Nanobody design against a Bacteroidaceae family 2 glycosyltransferase

The target is a glycosyltransferase family 2 protein from Bacteroidaceae, and the sequence used may be a single domain of it. The site combines a beta-strand edge with neighbouring helices that carry both hydrophobic and charged side chains. All structures and changes in binding described here are computed, not measured.

Target sequence: MNKKLVSIIMPVYQAEKFLCDTINSVLAQTYSNWELILVDDGSTDSSGEICDTYARKDNRIKVVHQLNAGQASARNSGMDLAKGDYIGFLDNDDFYYPDTVRILVIFLTILKIYT

Starting nanobody, numbered sequentially along the chain: QVQLVESGGGLVQPGGSLRLSCAASGSIFSVTLSGWYRQAPGKQRELVAHITSGGSTNYADSVKGRFTISRDNAKNTVYLQMNSLKPEDTAVYYCNELRSLFPDYDYSHGLYEVSWGQGTQVTVSS

A model of the two together, with the target as the first chain:
């Protein structure tokens, strides 16, 4: 199967109230060839523990813990680990619809064929 | 398809300077972020510097004040000016670009195609 790998980078900071829903939206994706890179940017709430719990349940999920350095720093840390042909950034208080990744991959593939 | 070609590496004495270039071609996608990374033998790849399409820059602490990233949009080329070079700067330097079809699209809601160059060796040795 020649599916492109999508790396989803999620900066995480003080997100204990929303983080599970956001991660679950990635787990619910109909496109299965993804990796999720959670970058815990020095959270002091339960966000870091939540990240670790999800990474133990699904081997497509990776976690980096770092001292707080801001969202841009966290995105860069995620990019250092990303192995995907495509990169997506997902904020810890947002979500993807089940077909979001699939539609975006199809759209990019179609445009490259016609260009 | 040719994406990114680095040039400008080489052997230099400590305290010397080099200018790396990264020329891009062959994509209809707009560049959102350009960066330079480096990897020394046995070490992980690390960020050196990046520059947004709007000109905002960010640098690793180890290179601040010595390295300058810049972009010439007319030439579709990103540069890394490296001054006051030290032996610990020895590494293979890679450029990358994140590209999207939609200029000015929200960074957090789309997918970006990643392109990497093949790398250029920088060696700082007395």
């Amino acid at each position: 199967m020649n599916k492109k790998l999508v790396s989803i980078i999620m900066p995480v900071y003080q997100a204990e109230k929303f983080l599970c829903d956001t991660i679950n939206s990635v787990l619910a994706q109909t496109y299965s060839n993804w990796e999720l890179i959670l970058v815990d940017d020095g959270s002091t709430d339960s966000s870091g523990e939540i990240c670790d719990t999800y990474a133990r349940k699904d081997n497509r999920i990776k976690v980096v813990h770092q001292l707080n350095a801001g969202q841009a720093s966290a995105r860069n840390s995620g990019m250092d680990l990303a192995k995907g042909d495509y990169i997506g950034f997902l904020d810890n208080d947002d979500f993807y619809y089940p077909d979001t990744v699939r539609i975006l991959v199809i759209f990019l593939t179609i445009l490259k064929i016609y260009t | 398809q040719v994406q990114l070609v680095e040039s400008g590496g080489g052997l230099v004495q400590p305290g010397g300077s080099l200018r790396l270039s990264c020329a891009a071609s062959g994509s209809i996608f707009s560049v959102t972020l350009s960066g330079w990374y480096r990897q020394a033998p046995g070490k992980q790849r690390e960020l050196v510097a990046h520059i947004t399409s709007g000109g905002s820059t960010n640098y690793a602490d180890s290179v601040k004040g010595r390295f300058t990233i810049s972009r010439d949009n007319a030439k579709n080329t990103v540069y890394l000016q490296m001054n006051s070079l030290k032996p610990e700067d020895t590494a293979v330097y890679y450029c990358n670009e994140l590209r999207s079809l939609f200029p000015d699209y929200d960074y957090s809601h789309g997918l970006y195609e990643v392109s990497w160059g093949q790398g250029t060796q920088v060696t700082v040795s007395s």

In the starting design, CDR3 residues Y112 and V114 form backbone hydrogen bonds with target I87 and D85. This design is the first baseline, meaning the best design so far, from which each mutant is made and against which it is judged.

The first mutant combines F29V in CDR1 with Y107W in CDR3. Binder F29 rests on target L108, and Y107 on target R75 and F89. The pair scores far below the baseline. No reliable bound arrangement emerges, so the cause could be valine's shorter reach, tryptophan's bulk or both.

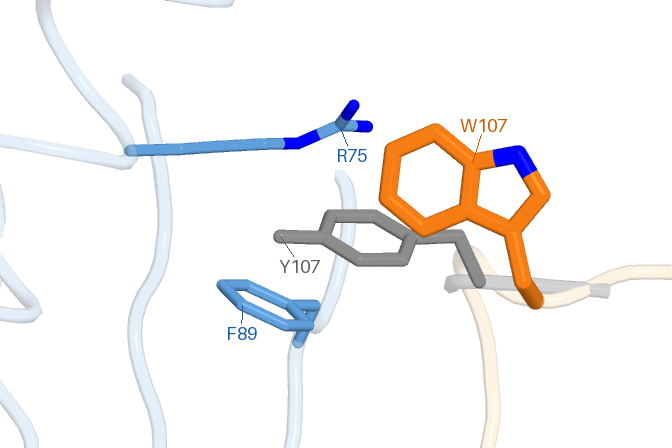
Y107W beside target R75 and F89, with the old side chain gray, the new one orange and target residues blue. Each close-up shows one of several predicted models, with close polar atoms joined by dashes; the text follows the consensus of the predictions, so the two can differ.

Next come S108N and L111Q, both in CDR3. Binder S108 grazes target R75, F89 and D91, while binder L111 lies against target L104 and L108. Predicted binding is greatly reduced, and the nanobody's placement becomes uncertain. A polar amide among leucines is a plausible cause, though the two replacements are not separated.

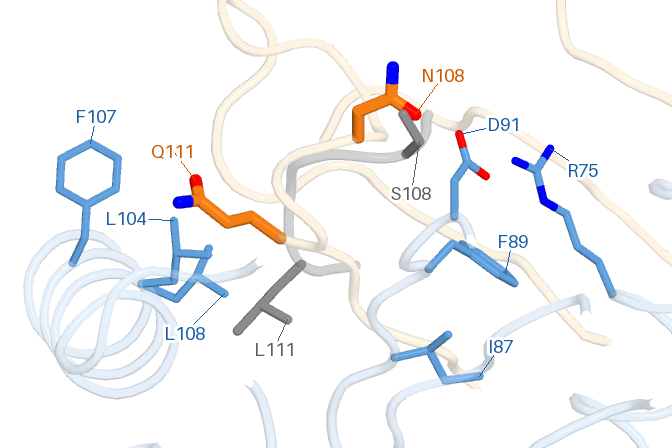
L111Q and S108N laid onto the earlier design's pose, near target R75, F89, D91, L104 and L108.

F29I with Y107G changes the rings that meet target L108 and the target R75 and F89 pair, respectively. This mutant comes out far behind in the prediction, without a dependable pose. Removing both rings may cost too much packing, but neither loss can be blamed alone.

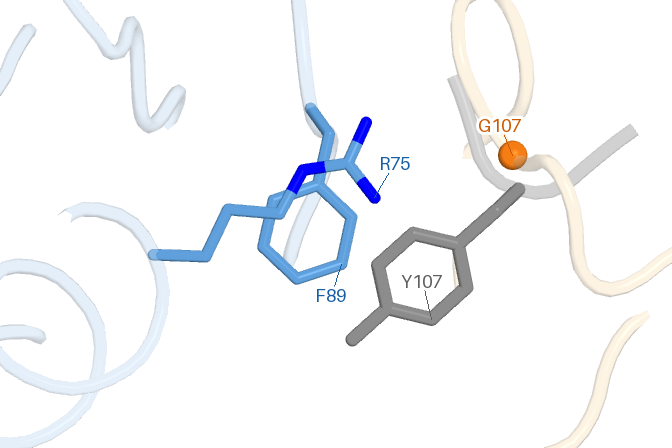
Y107G with target R75 and F89.

L101P replaces a CDR3 leucine that touches the target's L111. Predicted binding is improved, and the replacement joins the baseline. Proline keeps that contact and adds target L108, while the binder's own L111 gains target V6. The ring restricts the backbone and may hold CDR3 in a shape that suits the helix.

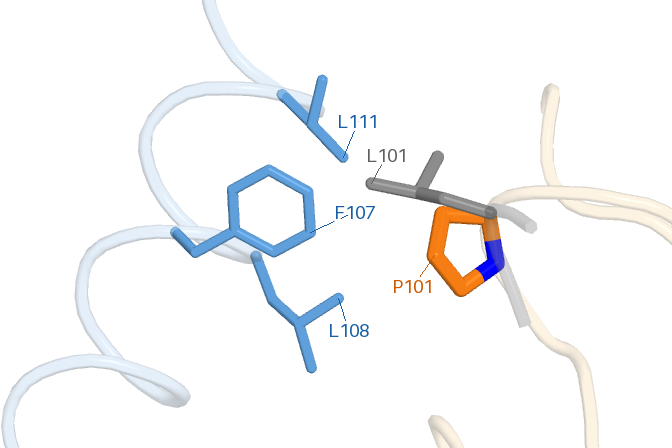
L101P with target F107, L108 and L111.

The adjacent CDR3 replacement, F102Q, removes a ring that sits against target F107. It scores about level with the baseline and is not kept. Glutamine finds no lasting partner, and binder R45 loses its hydrogen bond to the target D80 backbone. New packing of binder I28 on target K112 and binder L111 on target V105 may compensate.

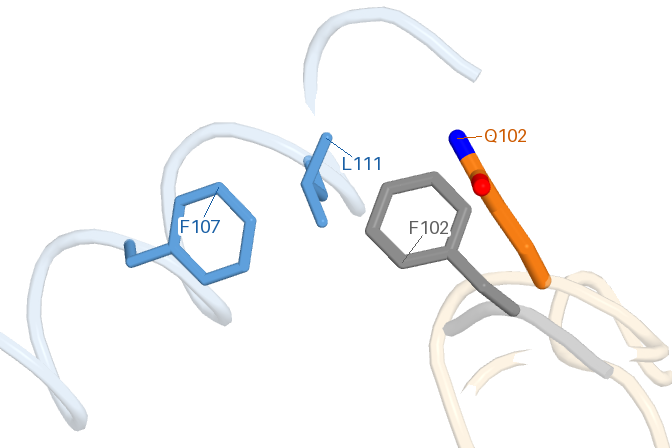
F102Q with target F107 and L111.

Another CDR3 mutant pairs Y107D with E113I. In this baseline Y107 only brushes target F89, whereas E113 lies on target Y86 and forms a salt bridge with target K112. Together the replacements are expected to hurt badly. Aspartate makes no stable contact, and isoleucine retains Y86 but cannot pair with the lysine. Binder F29 also leaves target L108 and K112, and the R45 bond to target D80 disappears. The missing charge pair is a likely contributor.

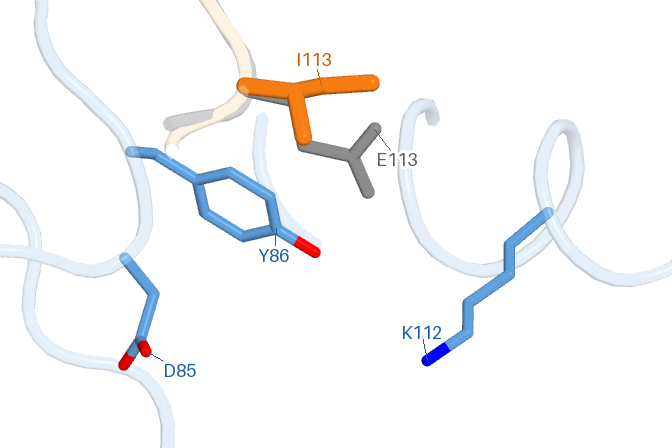
E113I with target D85, Y86 and K112.

E113Y alone exchanges that glutamate, the partner of target Y86 and K112, for a neutral aromatic residue. The mutant scores far below the baseline. It cannot be placed with confidence, but the result suggests that a ring is no substitute for the carboxylate.

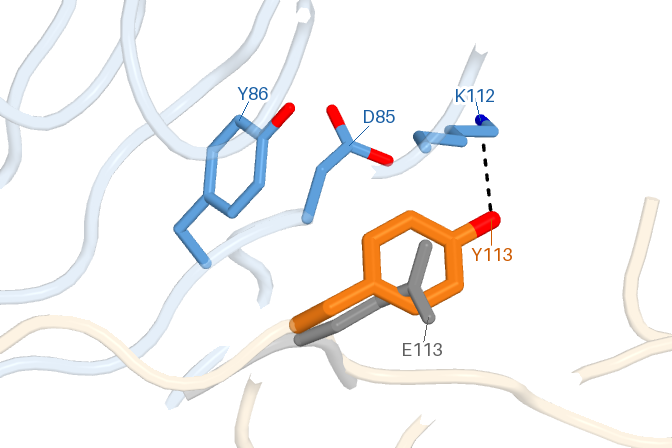
E113Y with target D85, Y86 and K112.

E113R reverses the charge of the same side chain beside target Y86 and K112. Predicted binding is sharply reduced, with no trustworthy pose. Arginine may repel the lysine, although the simplest reading of all three replacements here is that each removes the salt bridge.

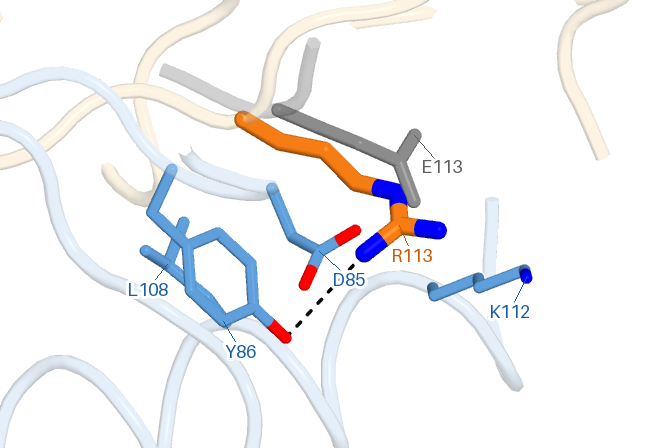
E113R with target D85, Y86, L108 and K112.

L98F enlarges a CDR3 leucine that contacts target F89. It finishes far behind the baseline in the prediction. The ring meets target M79 and I87 instead of F89. Binder L47 gains target D80, but R45 loses its bond to that residue and F29 loses target K112. The extra bulk probably shifts how the nanobody sits.

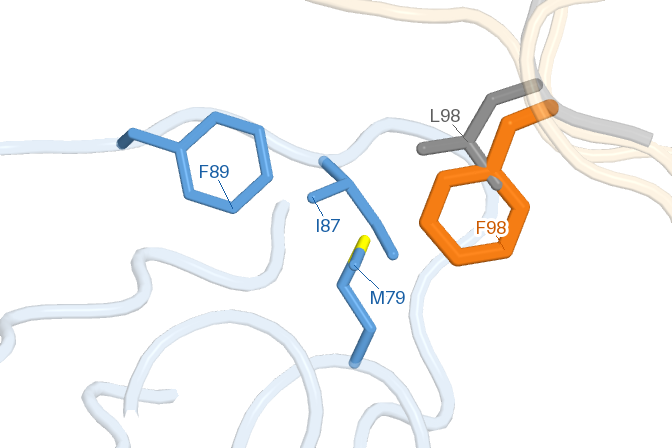
L98F with target M79, I87 and F89.

L111Y puts tyrosine where the binder's leucine nestles among target V6, Y86, L104 and L108. Predicted binding falls steeply, and no convincing complex forms. This largely nonpolar pocket might reject either the larger ring or its hydroxyl.

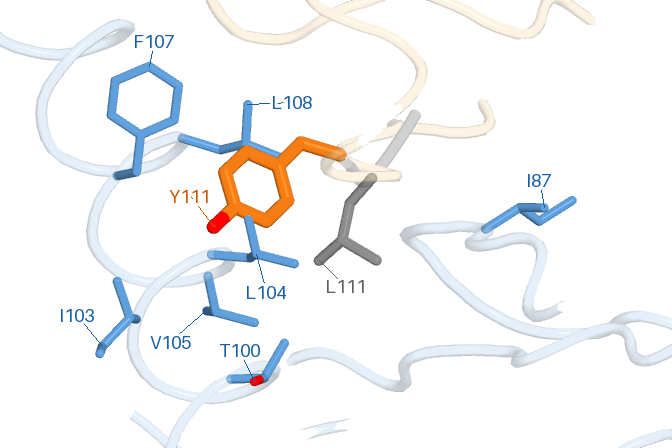
L111Y laid onto the earlier design's pose, near target I87, L104, V105 and L108.

F29W and S108Y enlarge two side chains at once. Binder F29 now touches target L108, L111 and K112, and S108 skims target F89. Predicted binding is essentially unchanged, so the baseline stays. Tryptophan keeps those partners and adds a hydrogen bond to target T115, and binder L111 gains target V105. Tyrosine only brushes target F89, L90, D91, D94 and Y96. The added contacts may be worth little, or the replacements may offset each other.

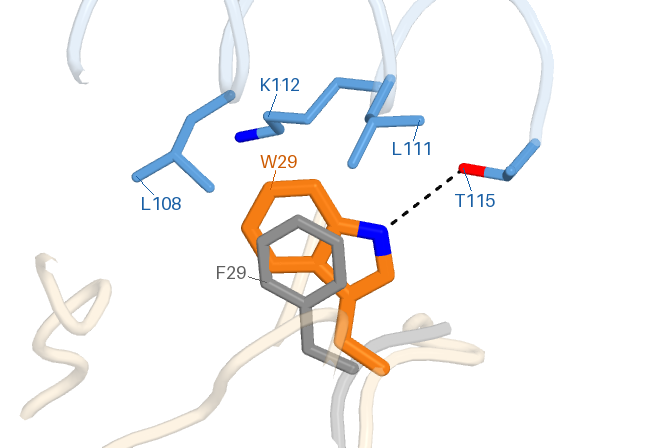
F29W with target L108, L111, K112 and T115.

L33V in CDR1 comes with N58D in CDR2. Binder L33 leans on target M79, and N58 lightly touches target N76. This mutant comes out ahead in the prediction, and both replacements are carried forward. Valine has no steady contact, but aspartate hydrogen-bonds to N76. Framework Y37 now meets target M79 and R45 bonds to its backbone, while binder L111 loses target L108. The carboxylate may be a better acceptor for the N76 amide, and the smaller valine may let the framework approach M79. Their separate contributions are unknown.

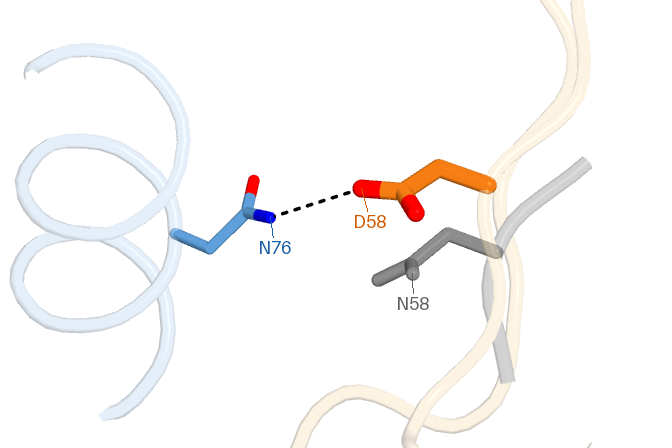
N58D with target N76.

L111F replaces the binder leucine that now contacts target V6, Y86 and L104. It scores above the baseline and is adopted. Phenylalanine keeps those partners and reaches target G88, V105 and L108, while binder G110 gains a backbone hydrogen bond with target F89, extending the strand pairing. The pocket appears to have room for a ring, which points to the hydroxyl as tyrosine's likely problem.

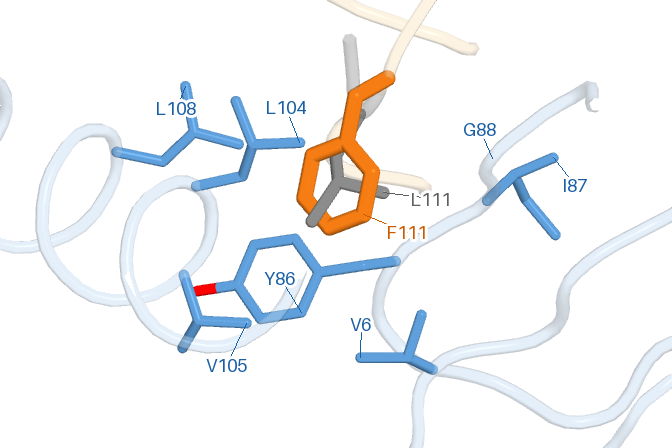
L111F with target V6, Y86, G88, L104, V105 and L108.

S108G removes a CDR3 side chain that makes only glancing contact with target R75, F89 and D91. The replacement is expected to help and enters the baseline. Glycine itself still just skims R75 and F89, but binder L98 gains packing against target M79 and I87. The benefit is probably indirect, with a freer backbone letting the loop settle.

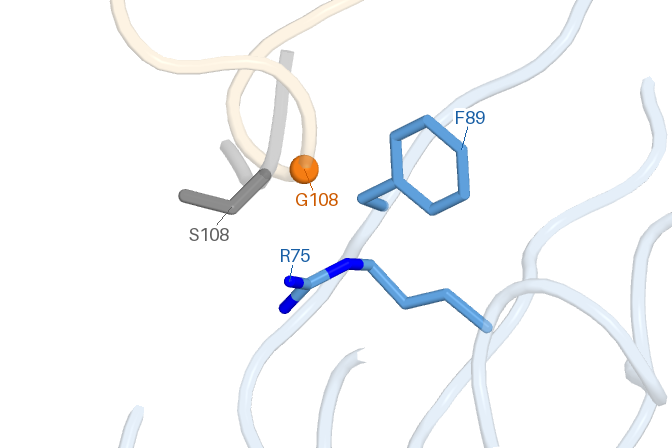
S108G with target R75 and F89.

V114D puts a charge on a CDR3 position that pairs with the backbone of target D85 and packs against target D85 and I87. Predicted binding is greatly reduced. The backbone bond and I87 contact survive, but binder F111 loses target V6 and Y86, and framework Q44 loses a hydrogen bond to the target D80 backbone. A carboxylate beside acidic D85 and nonpolar I87 probably unsettles the strand.

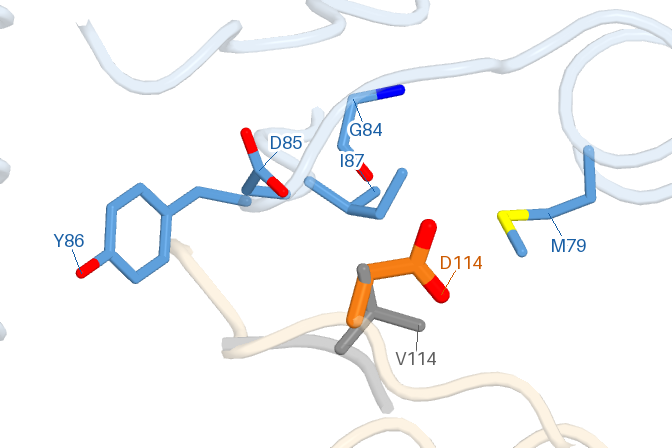
V114D with target M79, G84, D85, Y86 and I87.

F29L with Y107P replaces the CDR1 ring on target L108 and L111 and the CDR3 ring on target F89. The mutant scores about the same as the baseline and is not retained. Leucine keeps only L108, while proline contacts target R75 and hydrogen-bonds to it through the backbone. Binder Y105 takes up target F89, though L98 loses target M79 and I87 and F102 loses target F107. Gains and losses seem to balance, so neither ring appears essential in this setting.

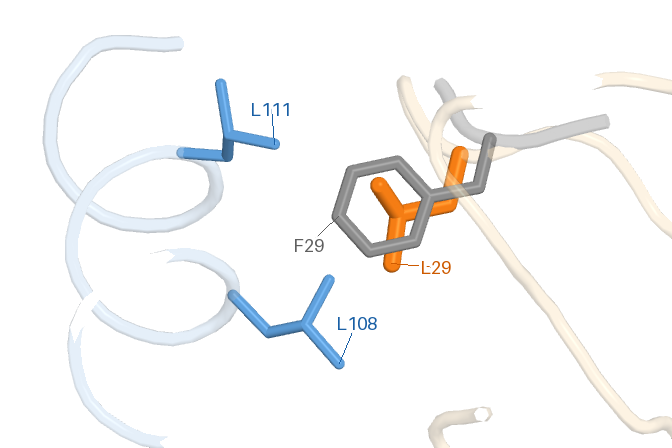
F29L with target L108 and L111.

The best design carries L33V, N58D, L101P, S108G and L111F. Its predicted binding is far better than that of the starting nanobody, and its interface is modelled with confidence.

Final sequence: QVQLVESGGGLVQPGGSLRLSCAASGSIFSVTVSGWYRQAPGKQRELVAHITSGGSTDYADSVKGRFTISRDNAKNTVYLQMNSLKPEDTAVYYCNELRSPFPDYDYGHGFYEVSWGQGTQVTVSS

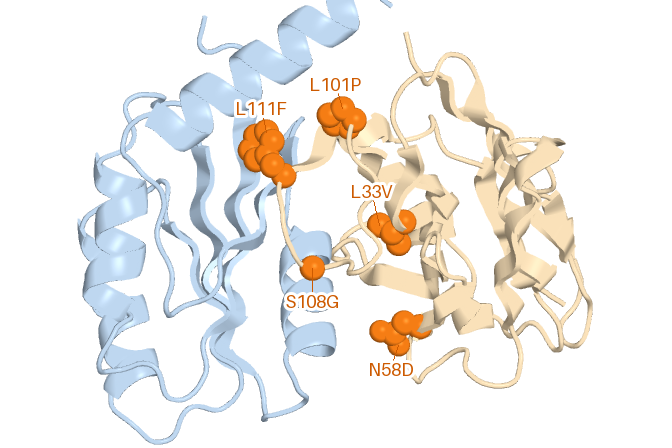
The whole final complex, with the target pale blue, the binder pale orange and side chains that differ from the start as orange spheres.

The predictions favor a CDR3 that runs along the target's strand edge, with binder G110, Y112 and V114 bonding to the backbones of target F89, I87 and D85. Along this stretch they favor phenylalanine at 111 for the pocket around target V6, Y86 and L104, glutamate at 113 opposite target K112, and a nonpolar valine at 114. Nearby, the binder does best with leucine at 98, proline at 101 and glycine at 108, the last two probably shaping the loop. Valine at 33 and aspartate at 58 are favored as a pair, with the aspartate on target N76 and the framework against target M79 and D80.

Binder position 102 tolerates glutamine. Positions 29 and 107 accept some combinations and not others, and neither is tested alone. The predictions argue against a polar group at binder position 111, loss of the negative charge at 113, a bulky ring at 98 and an acidic side chain at 114.